Mutations in a nanobody directed at chorismate mutase

The target, a bacterial chorismate mutase: MLNLDDVRKSIDEIDSNLIQLLAKRYSICREVAHYKKTNGIPMMQPNRVEEVKGRCARMAEEQSLSGDFARQLYTLIINEACRIEDVIIDGE

The starting nanobody (both chains numbered sequentially): QVQLVESGGSLVQPGGSLRLSCAASGRTSRISVSGWFRQAPGKEREFVAAISKYTGDTNYADSAKGRFTLSRDNTKNTVYLQMNSLKPDDTAVYYCAAKRNVLLILTLESAEYWGQGTQVTVSS

The predicted pose of the binder on its target:
């Protein structure tokens, strides 16, 4: 038996967790960027980018989500991760 | 400061091809998405194509699909617009544009950096 207010609260909690997980992911990207800067490693890792997109699409399908949706979502997530790393490595 | 410099505009015959270049310089870490707009005489500036600096994903206007290819040389901070099967309707000043945010939708309002334009004329 659905209570719409309870459902909305549950979704709000999920959204908070999604944002927190994204923030944590980008915190790790910042650590990786500092490592890359120190060791002269290029920011761009094209094989890794495609690997992550493919893996996440497969994981999404295993959860009955659209693989195409997941691929598009991770394209945006990865683009932002790359931007964050680019700013750090370029020495802003 | 980011500077965008276009080159490659020319007079070509219908059915011909051109490659436009846009070289970025300065604080290029401030660019995540780059692309092209064009403005024909008497018309408003319109979107042509955009590309992600990082993933290489592209977005094309309907008028460009199948005929134009946008690519990027990561080592030179340069994007290229390969235009094939050119038509008189493609006659315009082509402008390079770029922005910091990573959304692949590039609009007149979201573009932060602009080149000065390069003229493409398709005439028999």
């Amino acid at each position: 038996m659905l209570n719409l207010d309870d459902v909305r609260k549950s979704i709000d909690e999920i959204d908070s967790n999604l944002i927190q997980l994204l923030a944590k992911r980008y915190s790790i990207c910042r650590e990786v960027a500092h490592y890359k800067k120190t060791n002269g490693i290029p920011m761009m890792q094209p094989n890794r980018v495609e690997e992550v997109k493919g893996r996440c699409a497969r994981m999404a399908e295993e959860q009955s989500l659209s693989g195409d949706f997941a691929r598009q979502l991770y394209t945006l997530i990865i683009n932002e991760a790359c931007r964050i790393e680019d700013v750090i490595i370029d020495g802003e | 400061q980011v500077q965008l410099v276009e080159s490659g505009g020319s007079l070509v015959q219908p059915g011909g091809s051109l490659r436009l270049s846009c070289a970025a310089s300065g604080r290029t870490s401030r660019i995540s998405v780059s692309g092209w707009f064009r403005q024909a005489p008497g018309k408003e500036r319109e979107f042509v194509a955009a590309i992600s600096k990082y993933t290489g994903d592209t977005n094309y206007a309907d008028s460009a699909k199948g005929r134009f290819t946008l690519s990027r040389d990561n080592t030179k901070n340069t994007v290229y617009l390969q235009m094939n099967s050119l038509k008189p309707d493609d006659t315009a000043v082509y402008y390079c544009a770029a922005k910091r945010n990573v959304l692949l939708i590039l609009t007149l309002e979201s573009a932060e950096y602009w080149g000065q334009g390069t003229q493409v004329t398709v005439s028999s």

All structures and effects on binding described here were computed, and none was measured.

Introducing K53T into the binder's CDR2 sharply lowered its predicted affinity. The lysine had formed a salt bridge with target D86, and the mutant could not be placed on the target with confidence. Threonine is short and uncharged, so the loss of that ion pair was the likely cause.

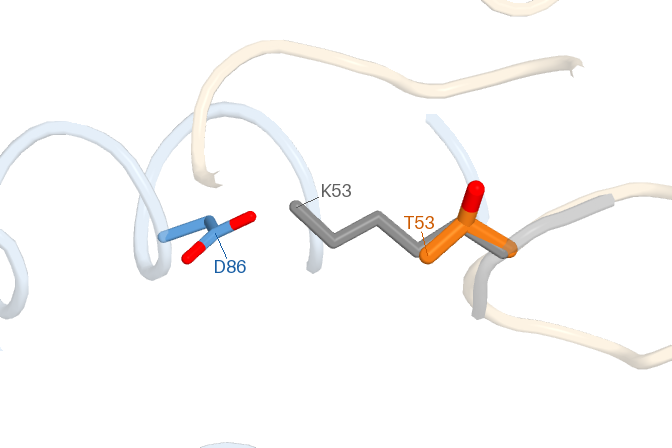
Binder K53T, overlaid on the earlier pose, near target D86, with the old side chain gray, the new one orange and target residues blue. Only one of the repeated predictions is pictured each time, with dashes for its possible hydrogen bonds; the description keeps to bonds found in a majority of the models.

The paired mutations R30Q and V102A made the nanobody bind worse in the model. In CDR1, R30 had lain against target E92 and formed a salt bridge with it; in CDR3, V102 had rested on target N79, E80 and R83. The mutant, which had no reliable pose, gave up a charge and some nonpolar bulk together, so their effects could not be separated.

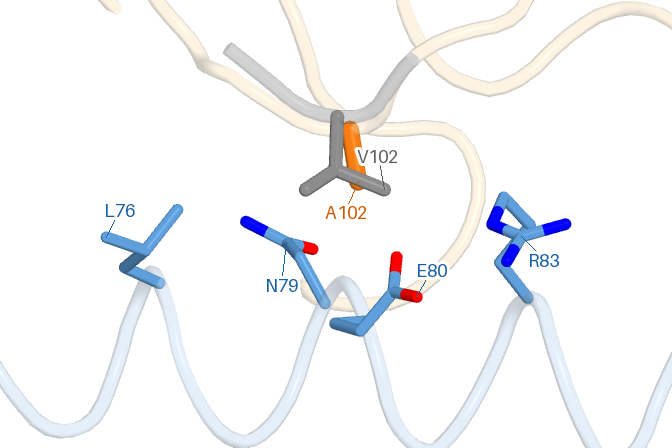
Binder V102A beside target L76, N79, E80 and R83.

With R30I in place, predicted binding fell. The pose was again uncertain. Isoleucine offers hydrocarbon for packing but cannot pair with a carboxylate, which suggested that the arginine's charge mattered near target E92. The starting design remained the incumbent.

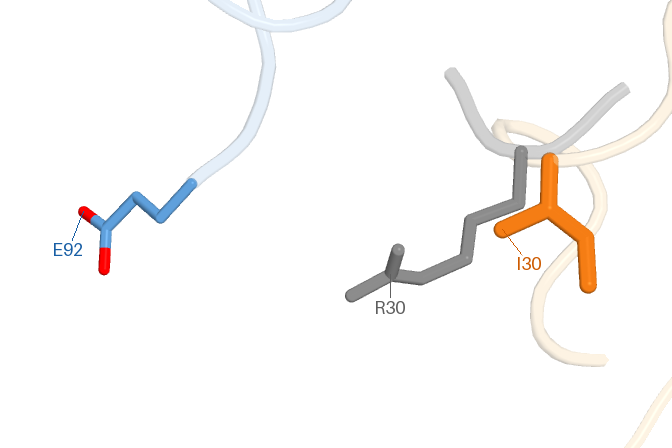
Binder R30I beside target E92.

Under T55Q, in CDR2, computed binding was far better. Threonine had packed only against target N79. Glutamine also reached target V49, T75 and I78, and hydrogen-bonded to the target's K53, N79 and T75 backbone. Its longer arm and its amide, both donor and acceptor, apparently suited this partly polar, partly greasy helical surface. The gain came even though binder R30 lost its packing on target E92 and binder D57 lost a salt bridge to target K53. This mutant became the incumbent.

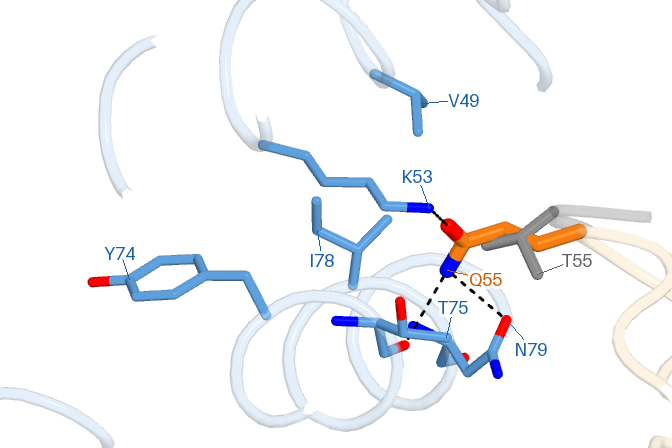
Binder T55Q among target V49, K53, Y74, T75, I78 and N79.

Swapping in S29T, in CDR1, left the nanobody predicted to bind much like the incumbent. Serine had sat against target D86 and D90, with a hydrogen bond to D90. Threonine kept the packing and added target G91 but lacked the hydrogen bond, seemingly an even exchange. It was not retained.

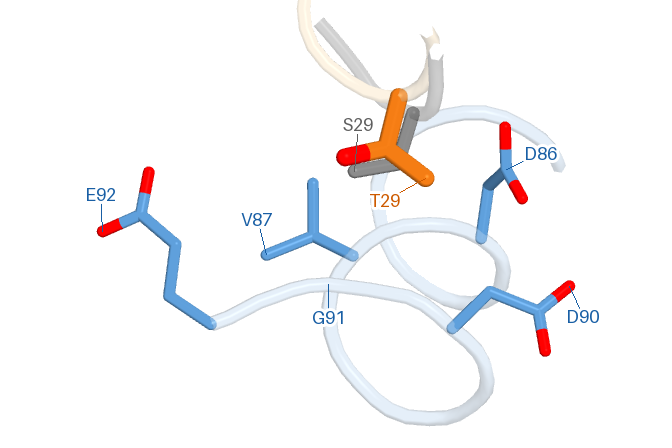
Binder S29T near target D86, V87, D90, G91 and E92.

Introducing S32K and D57S together greatly reduced the predicted affinity. S32, in CDR1, had only grazed target R83, and D57, in CDR2, had only grazed target T75 and N79. No dependable pose emerged, and such faint contacts did not explain the size of the loss. Lysine may have crowded or repelled R83, or the aspartate may have mattered more than it appeared.

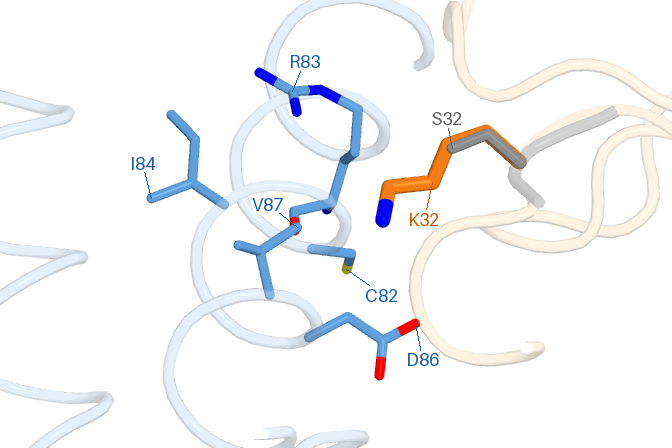
Binder S32K, overlaid on the earlier pose, near target C82, R83, I84, D86 and V87.

The CDR1 mutation R27E was predicted to make the nanobody bind worse. In the incumbent, R27 had lain along target E92 in a salt bridge. Glutamate found no lasting contact, and binder S29 lost its hydrogen bond to target D90. The target's acidic C-terminal end probably repelled the reversed charge.

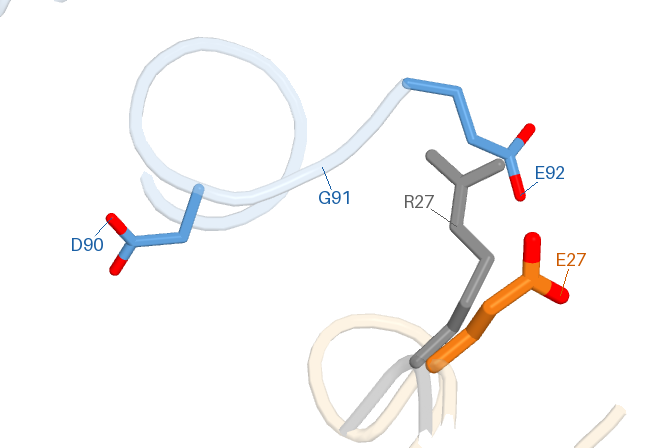
Binder R27E near target D90, G91 and E92.

With Y54L in place in CDR2, modeled binding fell steeply. Tyrosine had nestled against target M43 and M44, on a loop, and N79, C82, R83 and D86, on a helix, while hydrogen-bonding to D86. The mutant had no well-defined pose. Although hydrophobic, leucine has neither the flat ring nor the hydroxyl, and presumably could not fill the same site.

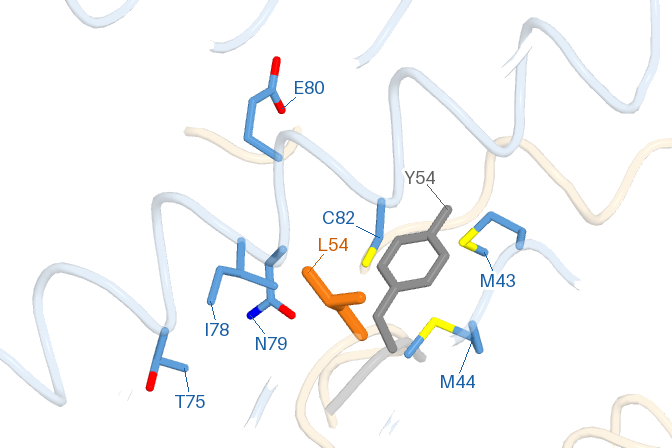
Binder Y54L, overlaid on the earlier pose, near target M43, M44, T75, I78, N79, E80 and C82.

Under Y54F, predicted binding was worse. Phenylalanine packed against the same target residues as tyrosine but could not hydrogen-bond to D86. Elsewhere, binder S29 lost its bond to target D90, and binder R100 came close to the like-charged target R83. Since the loss was smaller than with leucine, the ring appeared to secure the fit and the hydroxyl to strengthen it.

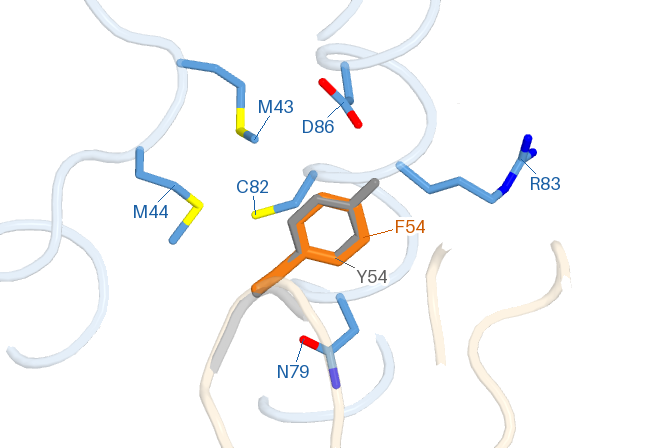
Binder Y54F among target M43, M44, N79, C82, R83 and D86.

Swapping in L103I, in CDR3, gave a nanobody expected to bind about as well as the incumbent. Leucine had packed against target L76, whereas its isomer only brushed it, so close packing there seemed to contribute little. The incumbent still carried T55Q alone.

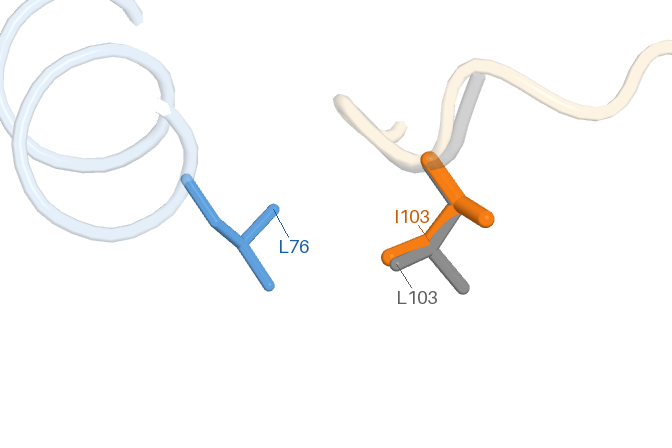
Binder L103I beside target L76.

Introducing S29R and R100Q together raised the predicted affinity. In place of serine's hydrogen bond to target D90, R29 formed a salt bridge with target D86 and lay across D86, I89 and D90. In CDR3, R100 had skimmed target R83, and Q100 skimmed R83 and V87. The neighbors rearranged: binder R27 left target E92, R27 and R30 both hydrogen-bonded to the target's G91 backbone, and R30 paired with target D90, while binder S52 lost a hydrogen bond to target N79. Adding positive charge at an acidic patch and removing it near an arginine were both plausible benefits, but neither was tested alone. The double mutant became the incumbent.

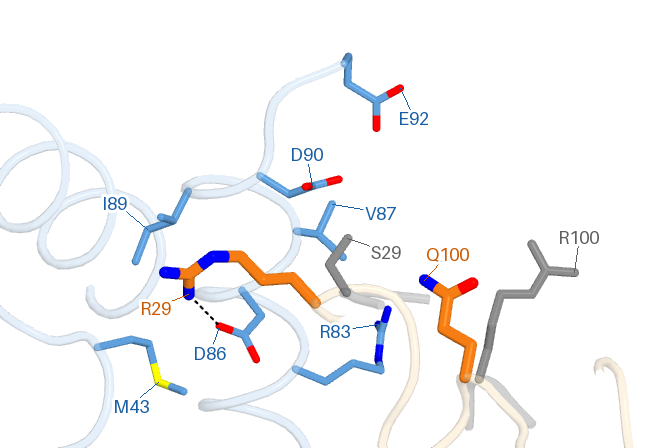
Binder S29R and R100Q near target M43, R83, D86, V87, I89, D90 and E92.

Y54L, made this time in the new incumbent, was predicted to make it bind far worse. Tyrosine had kept its packing between the target's methionines and helix, along with its bond to target D86, and leucine again yielded no trustworthy pose. The added CDR1 contacts apparently could not compensate.

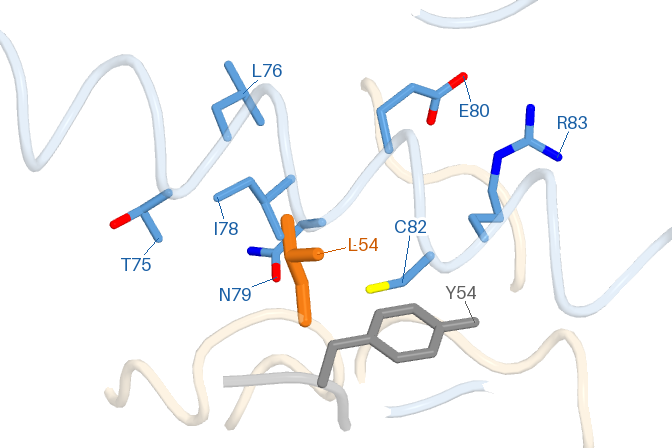
Binder Y54L, overlaid on the earlier pose, near target T75, L76, I78, N79, E80, C82 and R83.

With S32E and Q55R in place, computed binding dropped sharply. S32 had made only glancing contact with target R83, but Q55 had packed on target V49, T75 and I78 and hydrogen-bonded to the target's K53, N79 and T75 backbone. The mutant's pose was unresolved. Arginine may have broken that network and repelled target K53, although position 32 may equally have been intolerant of long side chains of either charge.

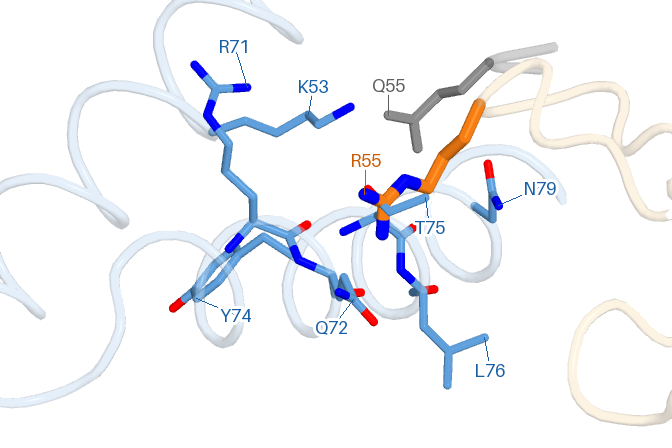
Binder Q55R, overlaid on the earlier pose, near target K53, R71, Q72, Y74, T75, L76 and N79.

Under D57E, predicted binding was better. In the incumbent, aspartate had hydrogen-bonded to target N79. Glutamate preserved that bond and the charge while also packing against target T75, probably because of the reach given by one more methylene group. The mutation was carried into a new incumbent.

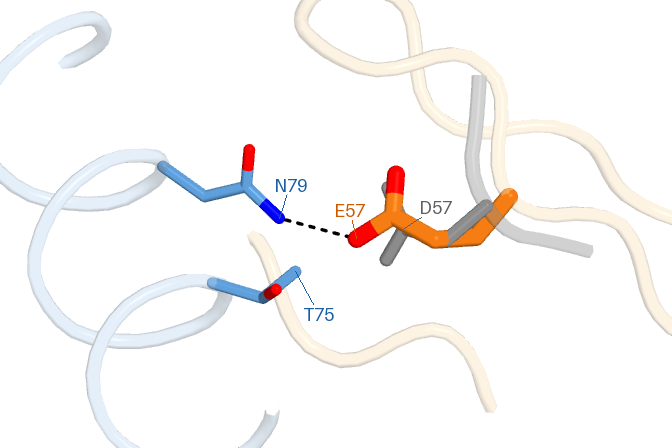
Binder D57E beside target T75 and N79.

Swapping in S32A left predicted binding about level with the incumbent's. Serine's faint touch on target R83 disappeared, and alanine made no persistent contact of its own. The hydroxyl thus seemed dispensable, and the mutation was not kept.

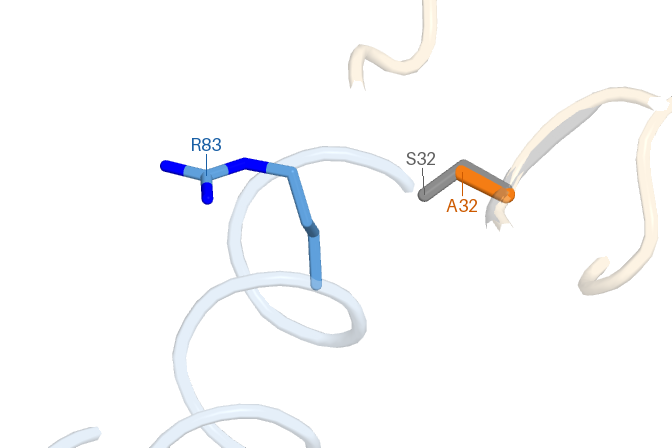
Binder S32A near target R83.

Introducing R29H lowered the predicted affinity. Histidine still lay against target D86 and D90 and exchanged I89 for V87 and G91, but the salt bridge to D86 was gone. Binder R27 and R30 also lost their salt bridges to target D90, and R27 its bond to the target's G91 backbone. Shorter and mostly neutral, histidine apparently could not hold CDR1 against the acidic patch as arginine had.

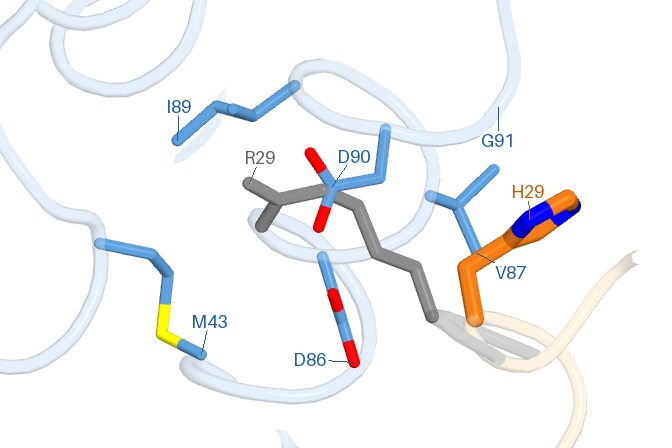
Binder R29H near target M43, D86, V87, I89, D90 and G91.

The best design carried S29R, T55Q, D57E and R100Q, had a confidently modeled interface, and was predicted to bind far better than the starting nanobody: QVQLVESGGSLVQPGGSLRLSCAASGRTRRISVSGWFRQAPGKEREFVAAISKYQGETNYADSAKGRFTLSRDNTKNTVYLQMNSLKPDDTAVYYCAAKQNVLLILTLESAEYWGQGTQVTVSS

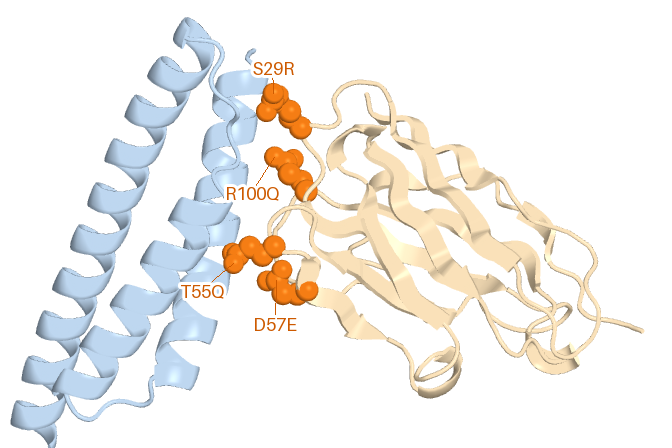
The final complex, with the target pale blue, the binder pale orange and the side chains that differ from the start as orange spheres.

The predictions favored a binder that met the acidic end of the target's last helix with long, positive side chains: R29 and K53 for target D86, and R27 and R30 for target D90 and the G91 backbone. They favored tyrosine at binder position 54, its ring between the target's M43–M44 loop and the helix and its hydroxyl on D86. Around target T75 and N79, they preferred polar side chains with reach, glutamine at binder position 55 and glutamate at 57.

Binder V102 covered target N79, E80 and R83, though its contribution, like that of the neutral Q100, was never isolated. Position 32 accepted serine or alanine, and 103 leucine or isoleucine. The models argued against removing or reversing the positive charges facing the acidic patch and against giving up the ring or hydroxyl of Y54. Less certainly, because they appeared only in double mutants, they disfavored long, charged residues at binder position 32 and arginine at 55.